# A nanobody against a Pseudomonas conjugal transfer protein

The starting design was a 120-residue nanobody that sat against strands and loops of a conjugal transfer protein from Pseudomonas, using all three binding loops (CDRs).

Target sequence: MKKFFASTIKFYEEDEVLVIALGDDPVAPSNFMIITRLDDEDNATVNDGIGFQTDQAEYEMHDAIEKVILRPDSLEVVVKSEFGGFFGGLSILAEIPQESHDSSGKVCILKDALQNIFSGAQVELVV

Starting design: QVQLVESGGGMVQPGGSLRLSCAASGFTFSKYSMSWVRRAPGKGPEWVSTINRVEFGKSYADSVKGRFTISRDNAKNTLYLQMNSLKPEDTALYYCATIKRGSDPEYEHWGQGTQVTVSS

Computed backbone of the complex, before any changes:
């Protein structure tokens, strides 16, 4: 399991792409995860529009997420077993800061963003 | 028409620096992750670096970490590769490429490449 401290959490939409990004620095993170969604007529399934990238991955991989677990202090992404080599492991965990920010407010916003980004997807979302 | 045009290659001594550019047109640049891939003489393609549409999402091959920096300017539709501390083994034809979105990701569009030669 890879873990990092998510001192930066971003949510936004740009050019029709929904983005959730977590990293250990606002500009040049050494560790990060990025979840995206773009609904496109060329997608065979909803999941095909869901992208995932970490600092360990060569590029964004689509339909790679098996399960997402949101806890009060962390966000964990579990990738499908065939992508464990591509991501350098099956599980990536971002620790959510508890002391320097209103973590309950951030977790609520993150919960809403995750429910939106995985809407209609075949991804197990534990919130 | 999708076009990717690389520039900035050249000859340089070991330890030198070069900055490559890739000018993109014919698609919505900001929607795509972009990669640099290189091909050394007599070898197959080797991934160098990728930048996500989210700019802080940068990844590097181990052979170039700490020496190369990928960046992008979505307003100018331009991808960059700053190459420092160049070594003879960095000699290659450098391509920029788009990554196909969807369930079967692969490099979709390529430029013609720009030559980097590192020799004393």
């Amino acid at each position: 399991m890879k873990k990092f401290f998510a001192s930066t959490i971003k949510f936004y939409e740009e050019d029709e792409v929904l983005v959730i990004a977590l990293g250990d620095d606002p500009v040049a993170p050494s560790n990060f995860m990025i979840i995206t969604r773009l609904d496109d007529e060329d997608n065979a399934t909803v999941n095909d529009g869901i992208g995932f990238q970490t600092d360990q991955a060569e590029y964004e991989m689509h339909d790679a997420i098996e399960k997402v677990i949101l806890r009060p202090d962390s966000l964990e992404v579990v990738v499908k077993s065939e992508f464990g080599g591509f991501f350098g492991g099956l599980s990536i965990l971002a620790e959510i800061p508890q002391e320097s920010h209103d973590s309950s407010g951030k977790v609520c916003i993150l919960k809403d963003a995750l429910q939106n980004i995985f809407s209609g997807a075949q991804v197990e979302l534990v919130v | 028409q999708v076009q990717l045009v690389e520039s900035g290659g050249g000859m340089v001594q070991p330890g030198g620096s070069l900055r490559l550019s890739c000018a993109a047109s014919g698609f919505t640049f900001s929607k795509y992750s972009m990669s640099w891939v290189r091909r050394a003489p007599g070898k197959g393609p080797e991934w160098v670096s990728t930048i996500n549409r989210v700019e802080f999402g940068k990844s590097y091959a181990d052979s170039v970490k700490g020496r190369f920096t990928i960046s992008r300017d979505n307003a100018k539709n331009t991808l960059y590769l700053q190459m420092n501390s160049l070594k003879p083994e960095d000699t290659a034809l450098y391509y920029c490429a788009t990554i196909k979105r969807g369930s079967d990701p692969e490099y979709e569009h390529w430029g013609q490449g720009t030559q980097v030669t590192v020799s004393s």

All structures and changes in binding were computed, not measured. Numbering runs sequentially along each chain, without an antibody scheme.

CDR1 lay beside the target's Asp15. CDR2 set Val54 and Phe56 on a largely nonpolar surface that included target Val19, Ala21, Phe32 and Ile34. CDR3 followed the target loop from Glu58 to His62. Each mutant was compared with the parent sequence, meaning the best design up to that point.

## 1. Lysine 58 to methionine

The binder's Lys58, in CDR2, only grazed target Phe32. The mutant ranked about the same and was not kept. Methionine rested against target Ala28 and binder Ser59 met target Asp55, but binder Asn52 lost contact with target Ile34, so the changes may have cancelled.

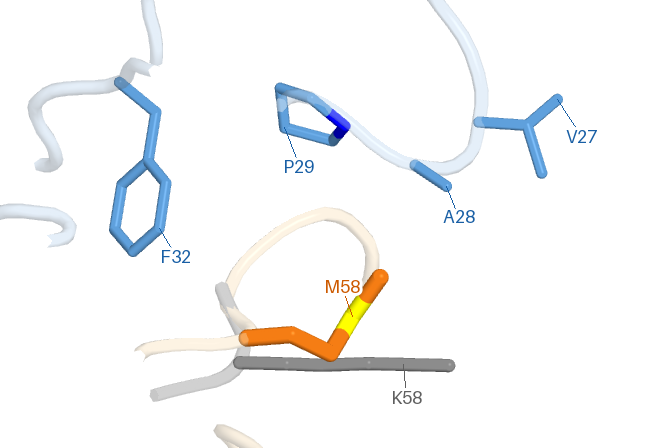
Lysine 58 (gray) to methionine (orange), with target Val27, Ala28, Pro29 and Phe32 in blue. Each close-up shows one of several predicted models, with close polar atoms joined by dashes; some don't hold up in repeat predictions, and the text doesn't count them.

## 2. Lysine 31 to arginine

In CDR1, Lys31 lay against target Asp15. The mutant was predicted to bind better and became the parent sequence. Arginine formed a salt bridge with target Glu16, hydrogen-bonded to the Asp15 backbone and touched Val17 and Leu38. Its longer reach and broad guanidinium group probably suited this acidic loop.

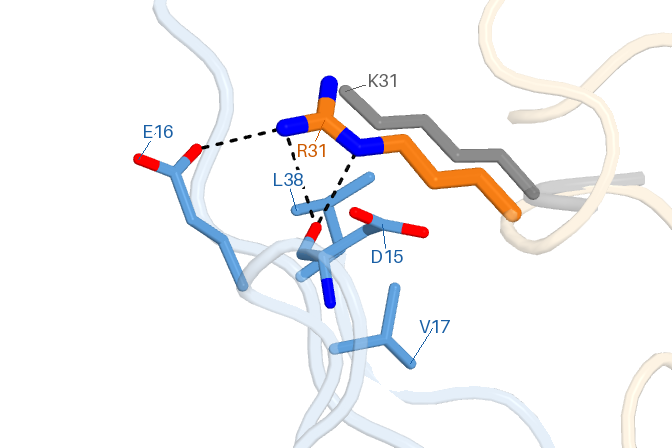
Lysine 31 to arginine, with target Asp15, Glu16, Val17 and Leu38.

## 3. Serine 33 to arginine

The binder's Ser33 made marginal contact with target Glu60. This substitution was predicted to impair binding. Arginine gained a salt bridge to Glu60 and a hydrogen bond to its backbone, but binder Thr50, Ile99 and Gly102 lost interactions along the same target loop. Accommodating the large side chain apparently cost more than it returned.

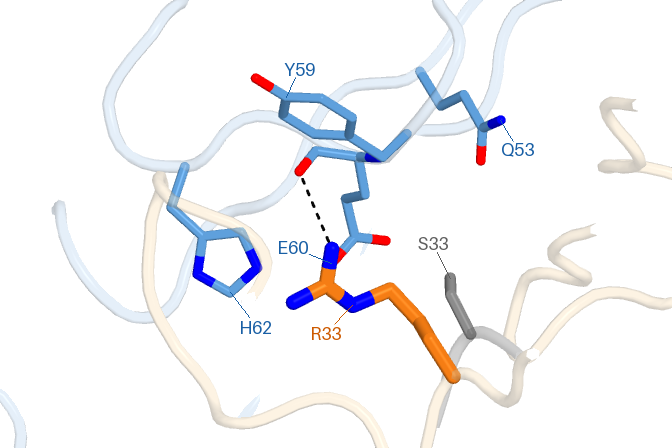
Serine 33 to arginine, with target Tyr59, Glu60 and His62.

## 4. Asparagine 52 to serine

Asn52 of CDR2 touched target Ile34 and hydrogen-bonded to target Gln53. The mutant ranked lower. Serine scarcely reached either partner, suggesting that it was too short.

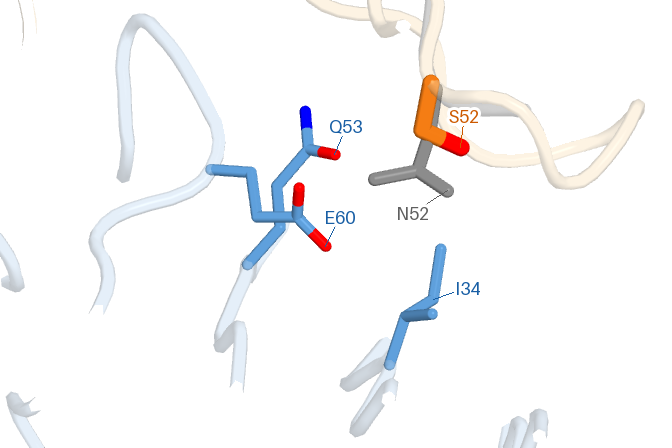
Asparagine 52 to serine, with target Ile34, Gln53 and Glu60.

## 5. Arginine 101 to tryptophan

In CDR3, Arg101 leaned on target Leu38 and His62 and formed a salt bridge with Glu60. The mutant was predicted to bind more weakly. Tryptophan preserved the Leu38 and His62 contacts but not the bridge, so losing positive charge near an acidic surface was a likely cause.

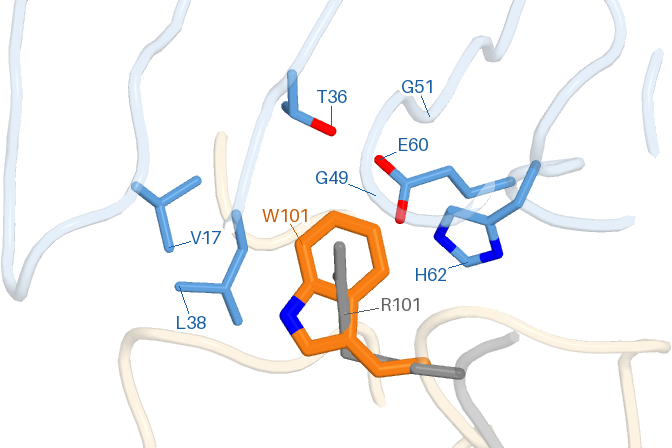
Arginine 101 to tryptophan, with target Leu38, Glu60 and His62.

## 6. Serine 30 to lysine

The binder's Ser30 sat against target Glu14 and hydrogen-bonded to Asp15. Predicted binding was far worse with lysine. The complex could not be modelled reliably, so no contacts explained the result. The long side chain may not have fitted, despite its complementary charge.

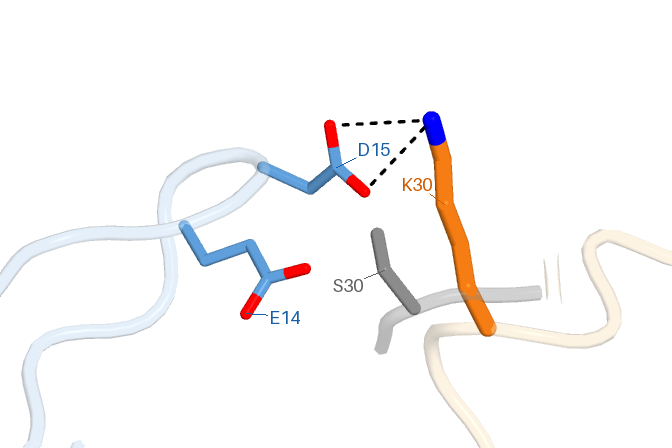
Serine 30 to lysine, with target Glu14 and Asp15.

## 7. Serine 30 to asparagine

The same serine, beside target Glu14 and Asp15, was next replaced with an amide. This mutant was inferior by the score. Asparagine kept the Asp15 hydrogen bond but lost the Glu14 contact, and gains elsewhere did not compensate. Both substitutions here suggested a preference for a small side chain.

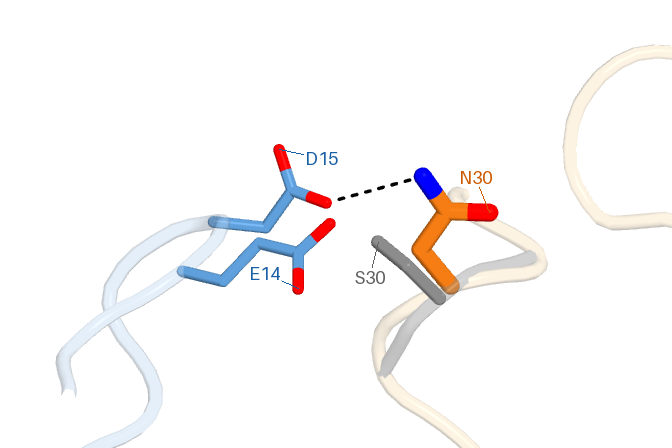
Serine 30 to asparagine, with target Glu14 and Asp15.

## 8. Asparagine 52 to aspartate

The binder's Asn52, which contacted target Ile34 and Gln53, was exchanged for an acid of similar shape. The mutant was predicted to bind worse. Aspartate still touched Ile34, but lost the Gln53 hydrogen bond and brought negative charge close to target Glu60. The position seemed to need a neutral amide as well as sufficient length.

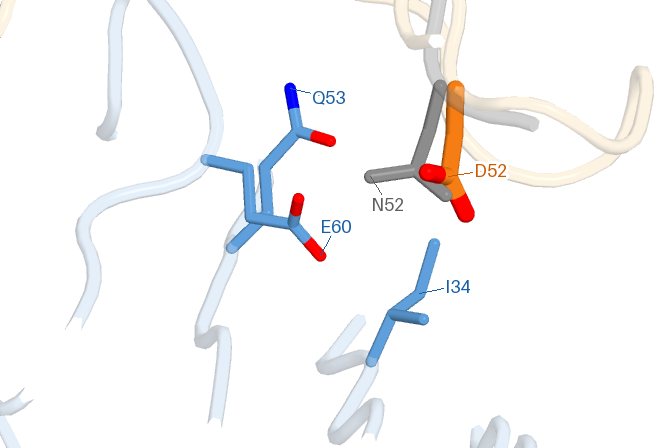
Asparagine 52 to aspartate, with target Ile34, Gln53 and Glu60.

## 9. Serine 59 to lysine

Ser59 of CDR2 hydrogen-bonded to the backbone of target Glu58. Lysine was predicted to improve binding and was carried forward alongside Arg31. It bonded instead to the backbone of target Asp55, although binder Thr50 and Gly102 lost hydrogen bonds. Positive charge beside this acidic loop may have outweighed those losses.

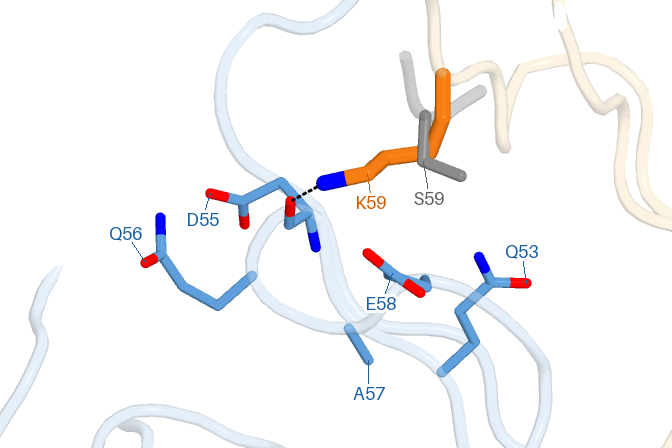
Serine 59 to lysine, with target Asp55, Ala57 and Glu58.

## 10. Arginine 31 to aspartate

The binder's Arg31 engaged target Asp15, Glu16, Val17 and Leu38. With aspartate, the design ranked far lower. No dependable binding arrangement emerged, but repulsion from Asp15 and Glu16 was a plausible cause, consistent with the higher ranking of both basic residues here.

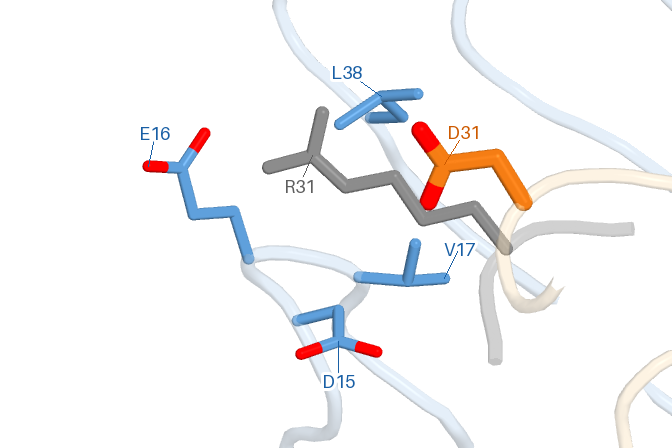
Arginine 31 to aspartate, with target Asp15, Glu16, Val17 and Leu38.

## 11. Asparagine 52 to serine

This substitution recurred in the parent sequence carrying Lys59, where Asn52 still contacted target Ile34 and Gln53. The mutant was predicted to bind much more weakly. Serine again only brushed both partners, and the contacts did not explain the larger penalty.

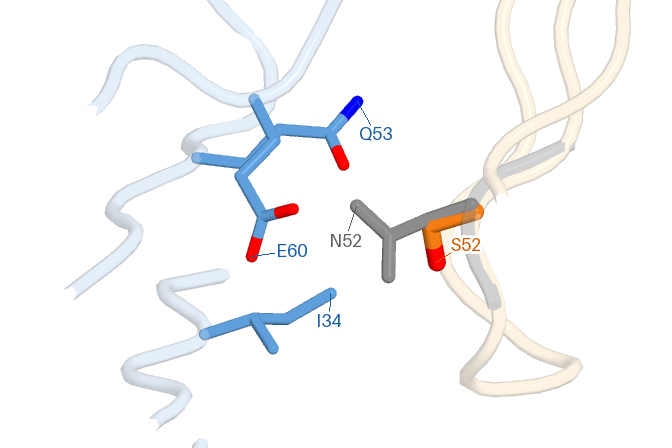
Asparagine 52 to serine, with target Ile34, Gln53 and Glu60.

## 12. Arginine 53 to serine

Arg53 of CDR2 lay across target Val17 and Thr36 and formed a salt bridge with Glu60. The substitution was predicted to impair binding. Serine made no lasting contact with the target, probably because it lacked both the reach and the charge.

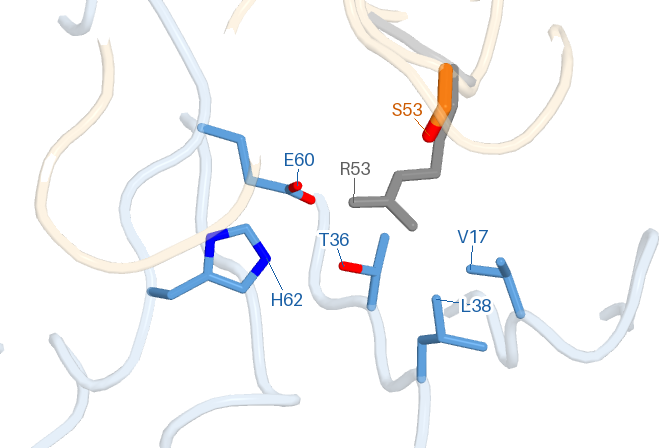
Arginine 53 to serine, with target Val17, Thr36 and Glu60.

## 13. Valine 54 to tyrosine

The binder's Val54 nestled against target Val19 and Ile34. The mutant was far inferior by the score, and its placement on the target was uncertain. One possibility was that the aromatic ring overfilled a space suited to valine.

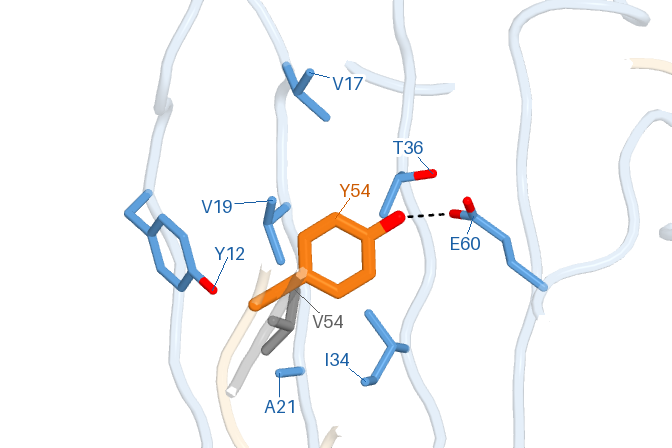
Valine 54 to tyrosine, with target Tyr12, Val19 and Ile34.

## 14. Glycine 102 to serine

Gly102 of CDR3 made only glancing contact with target Glu60 and His62. The mutant was predicted to bind more tightly, and Ser102 joined the parent sequence. Its backbone hydrogen-bonded to that of His62, while binder Lys59 gained contact with target Ala57. Because the bond did not use the hydroxyl, serine may have helped by making the loop less flexible.

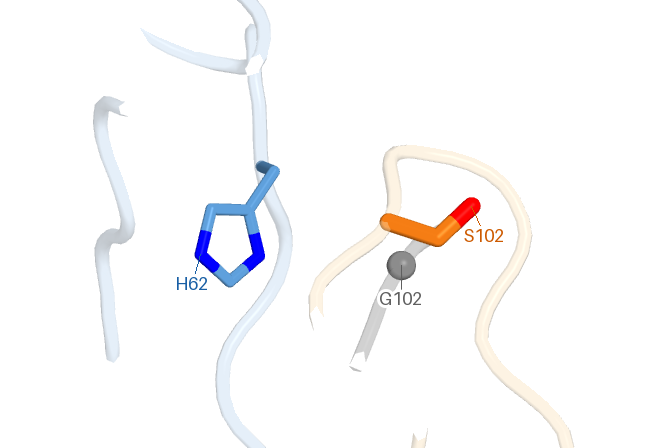
Glycine 102 to serine, with target His62.

## 15. Arginine 101 to alanine

The binder's Arg101 now touched target Leu38 and His62 without its earlier salt bridge. The alanine mutant ranked lower. Only the His62 contact survived. Since tryptophan had kept both and still fallen short, arginine probably contributed through general electrostatic attraction as well as length.

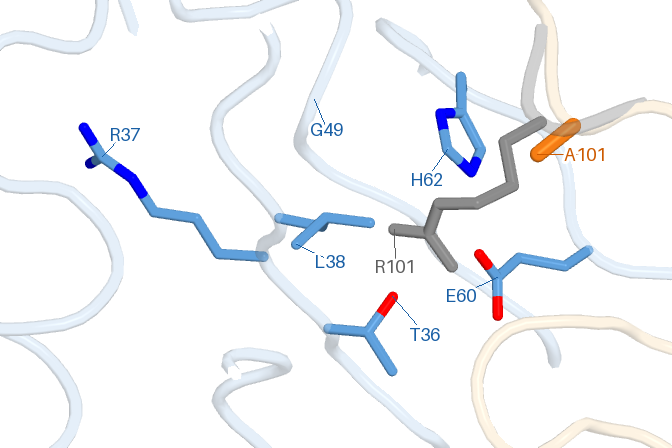
Arginine 101 to alanine, with target Leu38, Glu60 and His62.

## 16. Phenylalanine 56 to glutamate

Phe56 of CDR2 sat among target Lys10, Ala21, Gly23, Pro29, Phe32 and Ile34. The substitution was predicted to impair binding severely. Glutamate formed a salt bridge with Lys10 and touched target Tyr12, but left the nonpolar patch. The nanobody shifted, gaining some contacts while CDR1 lost interactions with target Asp15. The ring had probably anchored the whole arrangement.

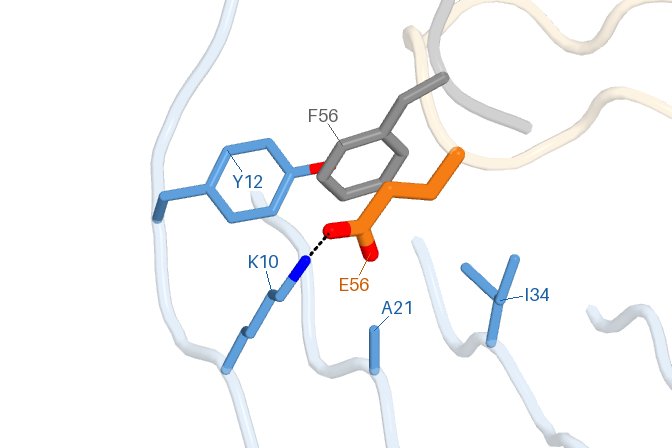
Phenylalanine 56 to glutamate, with the old binder laid onto the new pose beside target Lys10, Tyr12, Ala21 and Ile34.

## The final design and what the target favored

Mutant 14 was the best design overall, combining lysine 31 to arginine, serine 59 to lysine and glycine 102 to serine. It ranked far higher than the starting design, and its interface was predicted with confidence.

Final design: QVQLVESGGGMVQPGGSLRLSCAASGFTFSRYSMSWVRRAPGKGPEWVSTINRVEFGKKYADSVKGRFTISRDNAKNTLYLQMNSLKPEDTALYYCATIKRSSDPEYEHWGQGTQVTVSS

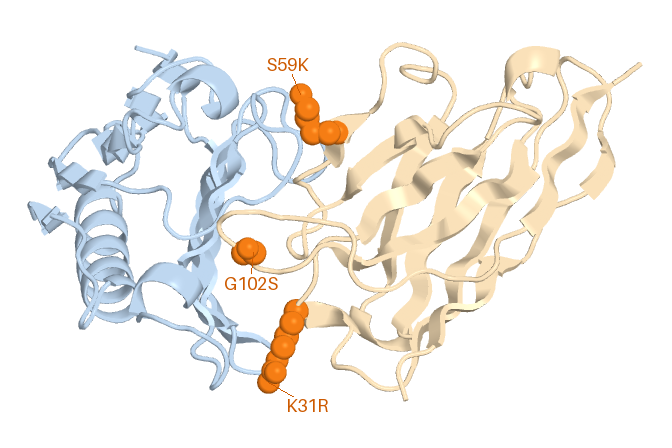
The final complex, with the target pale blue, the binder pale orange and side chains that differ from the start as orange spheres.

The predictions favored a nonpolar center in CDR2, with an aromatic ring at binder position 56 and a compact hydrophobic side chain at 54. Beside them, a neutral amide at 52 reached target Gln53. Around this center they favored long, positive side chains: Arg31 by target Asp15 and Glu16, Lys59 by target Asp55, and Arg53 and Arg101 near target Glu60. Serine suited binder position 30, next to target Asp15, and position 102, against the backbone of target His62.

They disfavored acids at binder positions 31, 52 and 56, larger residues at 30, 33 and 54, shorter ones at 52, 53 and 101, and tryptophan at 101. Even on this acidic target, added positive charge appeared to help predicted binding only where the side chain had room.